User: What is the target, and where is the site?

Advisor: It is tRNA1(Val) (adenine(37)-N6)-methyltransferase from Sulfuricurvum. The site spans two helical stretches and nearby loops, including loops near both ends of the chain. Every structure and binding outcome here is computed rather than measured.

User: The target sequence is: MLLYQPEDGYCYNSDSILLYGFISRYAPKGKVLDVGAGSGIVGLLVGRDFPEVTLEAVEKQPLYAEFARRNAQINKIGYTLHEGDFLELGNHGSYDWIVSNPPFYHENVSRSENPILHQARYNVHLPIEPFITKISKLLKSSGEAAICYDARQFVQLCSACERAGLRVVEVQFVHSKEDRPSTLVMMYLKKNSKSSLTILPPLITQANGEYTSAVAAIYNKAKAHSIKCPIT

The starting minibinder, 85 residues long, is: MKTLKEVYEELKKEVKKNLDEEEADEIIEIVEGKVDMVNMGRKILSDLSGELDKSSLERFKKIIEEDEEEVIKEFEKLLKMAENR

Briefly, what does glutamate in place of the binder's Met40 do to binding?

Advisor: It is predicted to impair it, so the start remains the incumbent, the best design so far. This change puts a charge on the second helix, but neither design docks reliably, so contacts cannot explain the result.

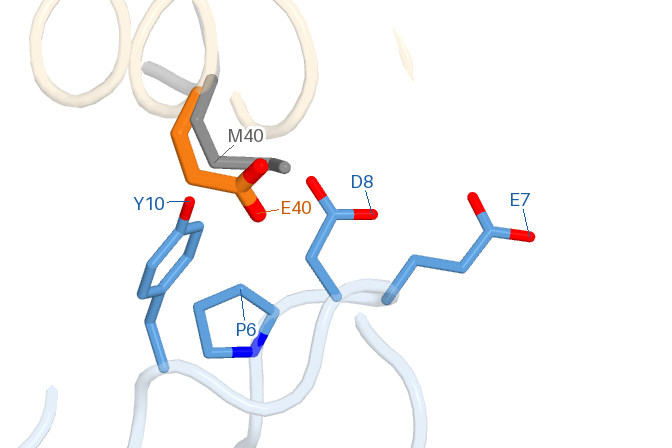
Glutamate (orange) in place of Met40 (gray), with the old binder overlaid on the new pose and target Pro6, Glu7, Asp8 and Tyr10 in blue. Here and below, any dashes link polar atoms that lie close in one sampled model; the text counts only contacts that most of the models share.

User: Is binding gained or reduced with tyrosine in place of Lys77?

Advisor: Neither; predicted binding is about the same. The ring, on the third helix, rests against target Gln119, apparently to little benefit. Lys77 stays.

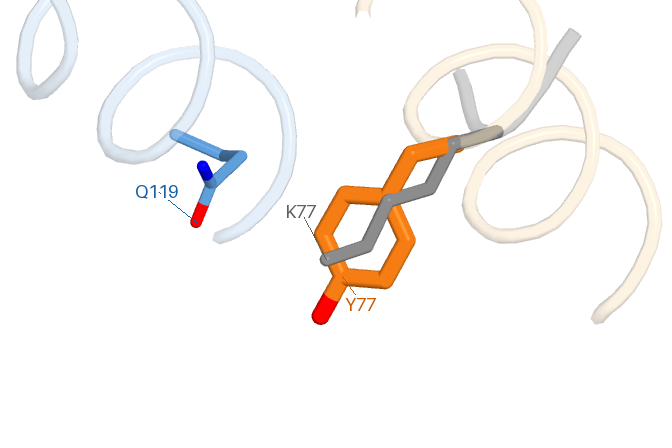
Tyrosine in place of Lys77, with target Gln119.

User: Explain how threonine in place of Leu19 changes binding.

Advisor: It leaves modelled binding roughly as is. This loop residue becomes smaller and more polar, but the binder still has no dependable placement. Leu19 stays.

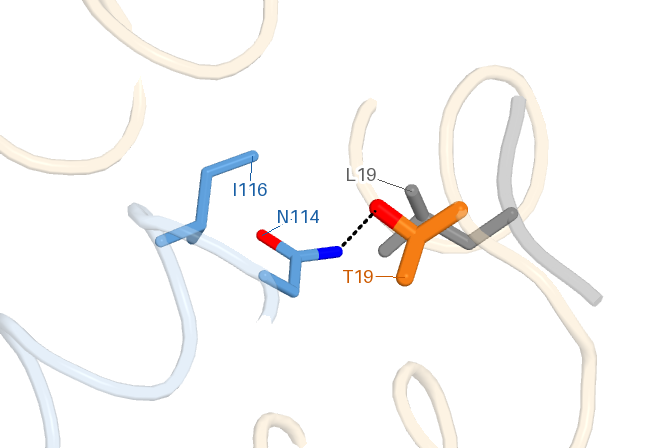
Threonine in place of Leu19, with target Asn114 and Ile116.

User: What does methionine in place of Ile44 do to affinity?

Advisor: It raises predicted affinity, and this mutant becomes the incumbent. Where the start has no settled position, Met44 on the second helix now nestles against target Tyr4, Glu66, Phe67 and Arg70. Its longer, flexible chain probably fits among them better than branched isoleucine.

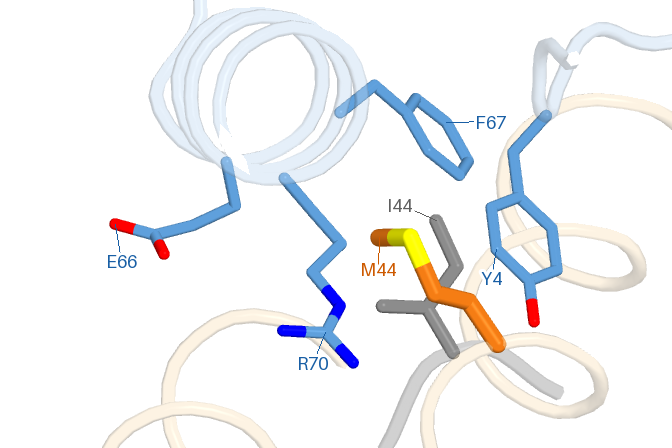
Methionine in place of Ile44, with target Tyr4, Glu66, Phe67 and Arg70.

User: Briefly, what about alanine in place of Met37 with glutamate in place of Met40?

Advisor: They greatly impair predicted binding and are dropped. On the incumbent's second helix, Met37 touches target Pro6, Tyr64 and Phe67, while Met40 touches target Tyr4, Gln5, Phe67 and Cys229. The mutant no longer docks convincingly. Burying a charge on this largely nonpolar surface may be costly, though this mutant cannot separate the two changes.

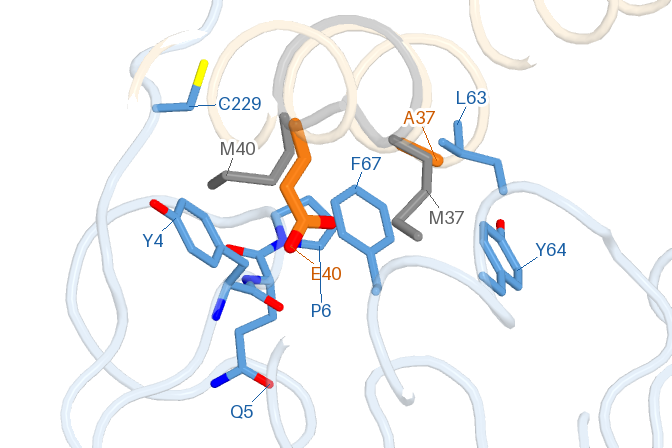
Alanine in place of Met37 and glutamate in place of Met40, overlaid on the earlier pose, with target Tyr4, Pro6, Tyr64, Phe67 and Cys229.

User: Is binding gained or reduced with aspartate in place of Glu23?

Advisor: Neither; the prediction hardly moves. Glu23, on the second helix, hydrogen-bonds to target Asn114, whereas the shorter aspartate only grazes target Asn114 and Leu117. That bond seems dispensable, and the incumbent stands.

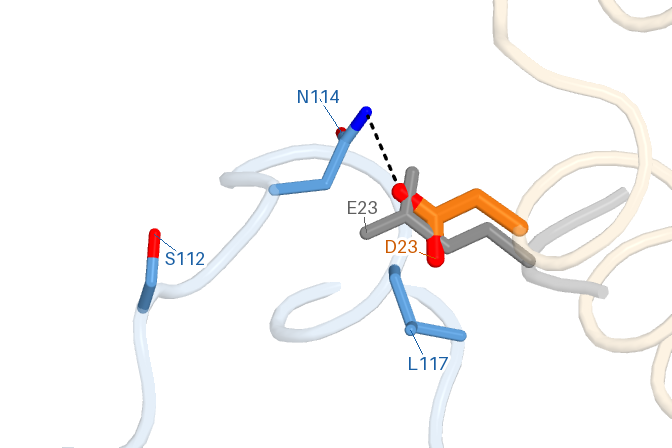
Aspartate in place of Glu23, with target Ser112, Asn114 and Leu117.

User: Explain how glutamate in place of Ile30 with phenylalanine in place of Met37 changes binding.

Advisor: The pair severely erodes predicted binding and is dropped. Ile30, on the second helix, lies against target Ala120, and Met37 against target Pro6, Tyr64 and Phe67, but the mutant cannot be placed reliably. A charge at a nonpolar contact, an ill-fitting rigid ring, or both could be responsible.

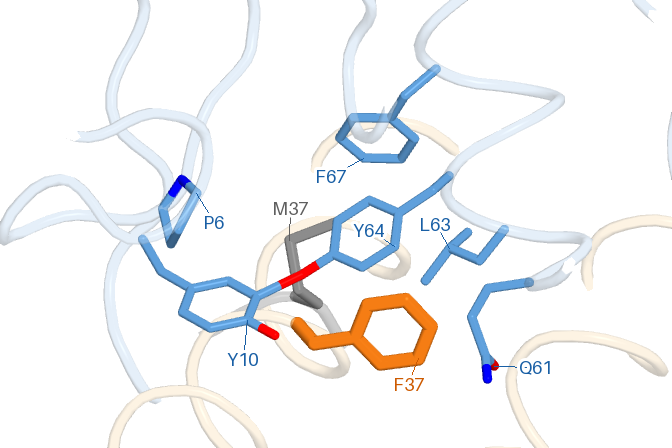
Phenylalanine in place of Met37, with target Pro6, Leu63, Tyr64 and Phe67.

User: What does tyrosine in place of Asp67 do to affinity?

Advisor: It raises predicted affinity greatly, giving a new incumbent. Asp67, on the third helix, touches target Leu63; tyrosine keeps that contact and also reaches target Gln61. An aromatic ring probably covers the leucine much better than a small, charged group can.

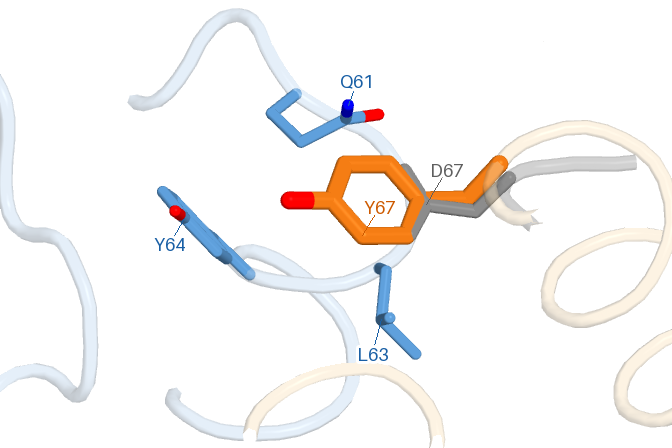
Tyrosine in place of Asp67, with target Gln61, Leu63 and Tyr64.

User: Briefly, how do serine in place of Ile63 and leucine in place of Glu74 affect binding?

Advisor: They have little predicted effect, and neither third-helix change is kept. Binder Ile63 meets target Pro62, Leu63 and Glu66, and serine retains the first two. Glu74 has no steady partner, while leucine just brushes target Gln119 and Asn123. The effects may be small or may cancel.

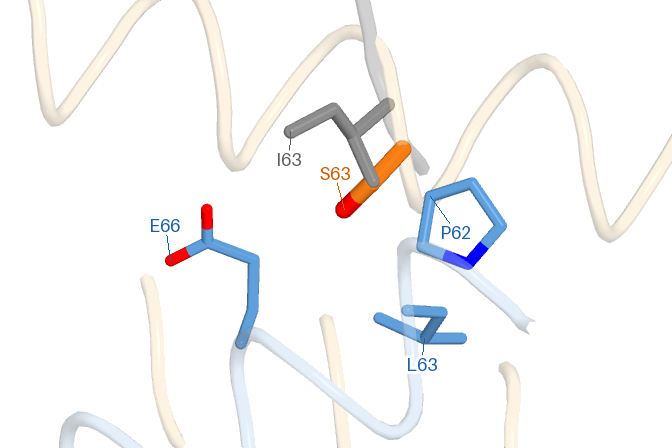
Serine in place of Ile63, with target Pro62, Leu63 and Glu66.

User: Is binding gained or reduced with leucine in place of Glu26?

Advisor: Neither, by prediction, so the incumbent stands. This second-helix position keeps touching target Leu117 and trades a salt bridge with target Arg121 for contact with target Val109. Elsewhere, binder Leu52 meets target Arg70, but salt bridges to target Glu66 and Arg70 disappear. Gains and losses plausibly balance.

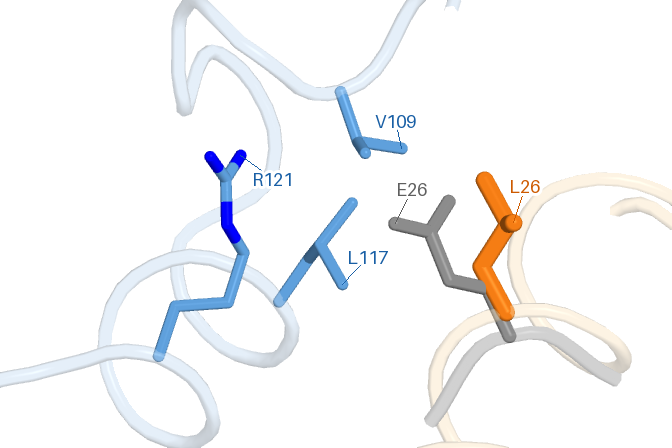
Leucine in place of Glu26, with target Val109, Leu117 and Arg121.

User: Explain how alanine in place of Asp47 changes binding.

Advisor: It erodes modelled binding, so Asp47 stays. This second-helix aspartate hydrogen-bonds to target Tyr4; alanine's side chain cannot, and only skims target Pro230. Binder Met37 also loses contact with target Pro6. The missing hydrogen bond is the likeliest cause.

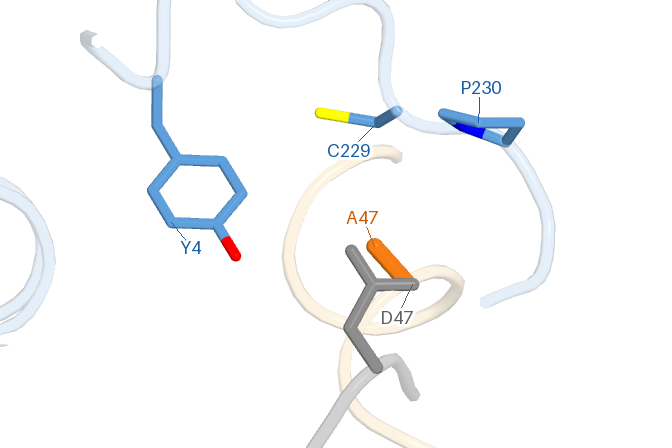
Alanine in place of Asp47, with target Tyr4, Cys229 and Pro230.

User: What do glycine in place of Leu78 and isoleucine in place of Met81 do to affinity?

Advisor: They leave predicted affinity about level and are not kept. On the third helix, Leu78 covers target Gln119 and Ala120, whereas glycine makes only glancing contacts. Met81 meets target Pro115, Ile116 and Gln119, and isoleucine keeps just Pro115. New contacts elsewhere, including binder Leu11 with target Ile116 and binder Ile27 with target Asn114, may compensate.

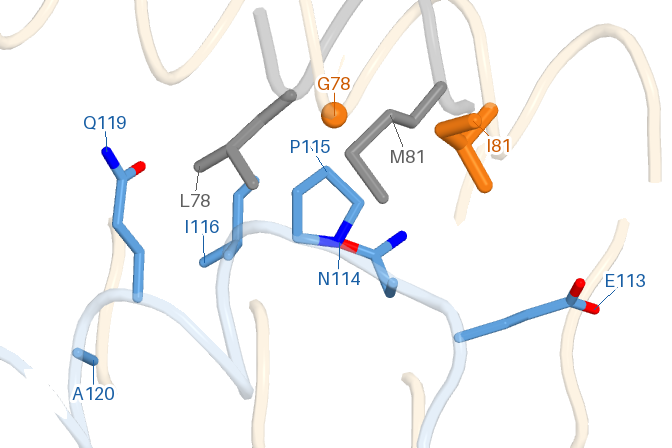
Glycine in place of Leu78 and isoleucine in place of Met81, with target Asn114, Pro115, Ile116, Gln119 and Ala120.

User: Briefly, what about aspartate in place of Glu23 together with leucine in place of Glu26?

Advisor: They improve predicted binding, and both enter the incumbent. Asp23 touches target Asn114 without the former hydrogen bond, and Leu26 lies against target Leu117 without the salt bridge to target Arg121. Leucine may suit that nonpolar neighbor, but neither change helps in its earlier single mutant, and the contacts do not explain why the pair does.

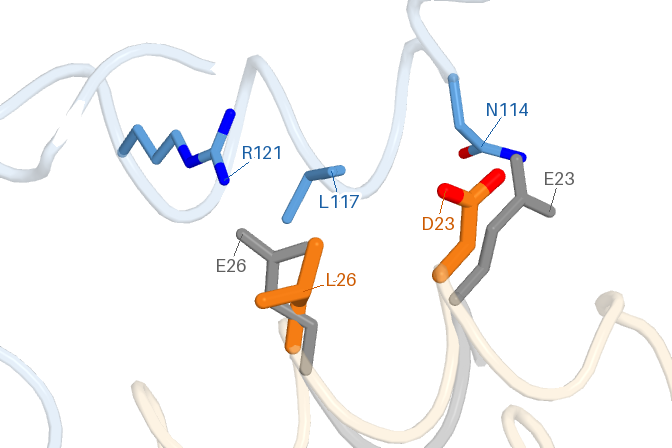
Aspartate in place of Glu23 and leucine in place of Glu26, with target Asn114, Leu117 and Arg121.

User: Is binding gained or reduced with lysine in place of Ile63 and alanine in place of Glu74?

Advisor: Reduced, in the prediction, so both are dropped. Lysine forms salt bridges with target Glu66 and Glu83, but loses isoleucine's contact with target Leu63 and sits near the target's positive Arg69. Binder Met44 and Arg59 both lose target Glu66, and alanine gives up Glu74's faint contacts with target Ala120 and Asn123. Repulsion and lost contacts may outweigh the new bridges, though neither change is isolated.

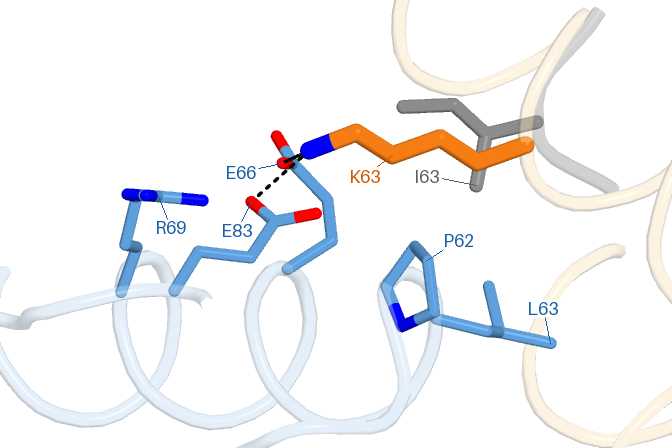
Lysine in place of Ile63, with target Pro62, Leu63, Glu66, Arg69 and Glu83.

User: Explain how alanine in place of Met37 with leucine in place of Met81 changes binding.

Advisor: The pair boosts predicted binding and is kept. Ala37 retains target Pro6 and Tyr64 but gives up Leu63 and Phe67; Leu81 retains target Ile116 and Gln119 but gives up Pro115. Binder Arg85 gains target Ile116, while binder Lys77 leaves target Gln119. Less flexible side chains may settle more easily, though neither change can take the credit alone. The result also suggests that Glu40 is the main liability in the earlier mutant containing Ala37.

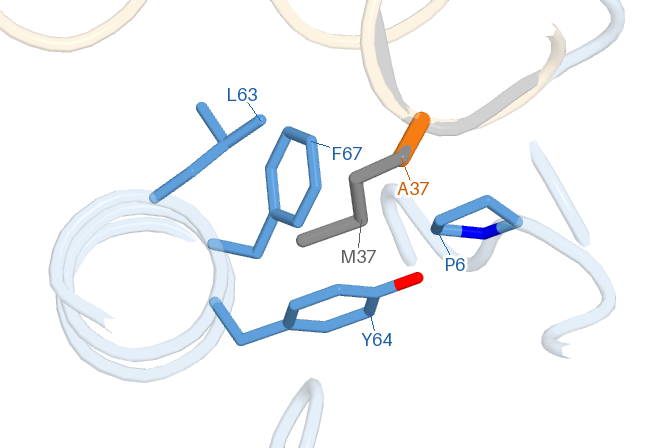
Alanine in place of Met37, with target Pro6, Leu63, Tyr64 and Phe67.

User: Which design ranks highest overall?

Advisor: The incumbent carrying Asp23, Leu26, Ala37, Met44, Tyr67 and Leu81. Its interface is confidently modelled, and its predicted binding is far better than the start's. Its sequence is: MKTLKEVYEELKKEVKKNLDEEDADLIIEIVEGKVDAVNMGRKMLSDLSGELDKSSLERFKKIIEEYEEEVIKEFEKLLKLAENR

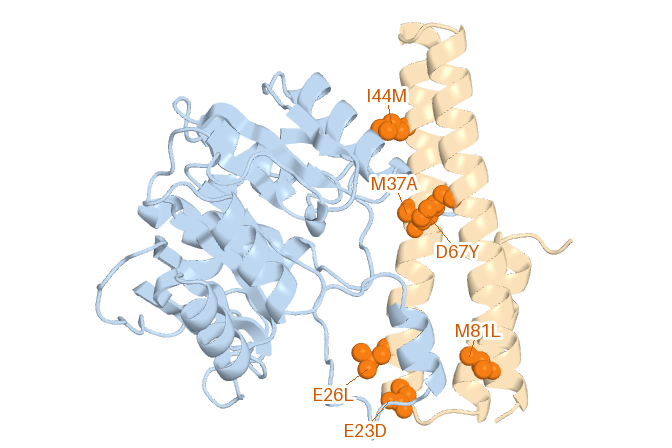
The final complex, with the target pale blue, the binder pale orange and side chains that differ from the start as orange spheres.

User: What does this target want from a binder?

Advisor: The predictions favor a largely nonpolar face across the second and third helices. The clearest preferences are flexible methionine at binder position 44, against target Tyr4 and Phe67, and aromatic tyrosine at 67, over target Gln61 and Leu63. Binder Met40 and Ile63 extend that surface, and a small alanine suffices at 37, at least alongside Leu81. Binder Leu26, Ile27, Ile30, Leu78 and Leu81 cover the target helix from Ile116 to Arg121, with Leu26 favored when paired with Asp23.

Among polar contacts, the predictions best support a hydrogen-bonding aspartate at binder position 47, facing target Tyr4. They disfavor alanine there, glutamate at 40, glutamate at 30 combined with phenylalanine at 37, and lysine at 63 combined with alanine at 74, despite that mutant's new salt bridges.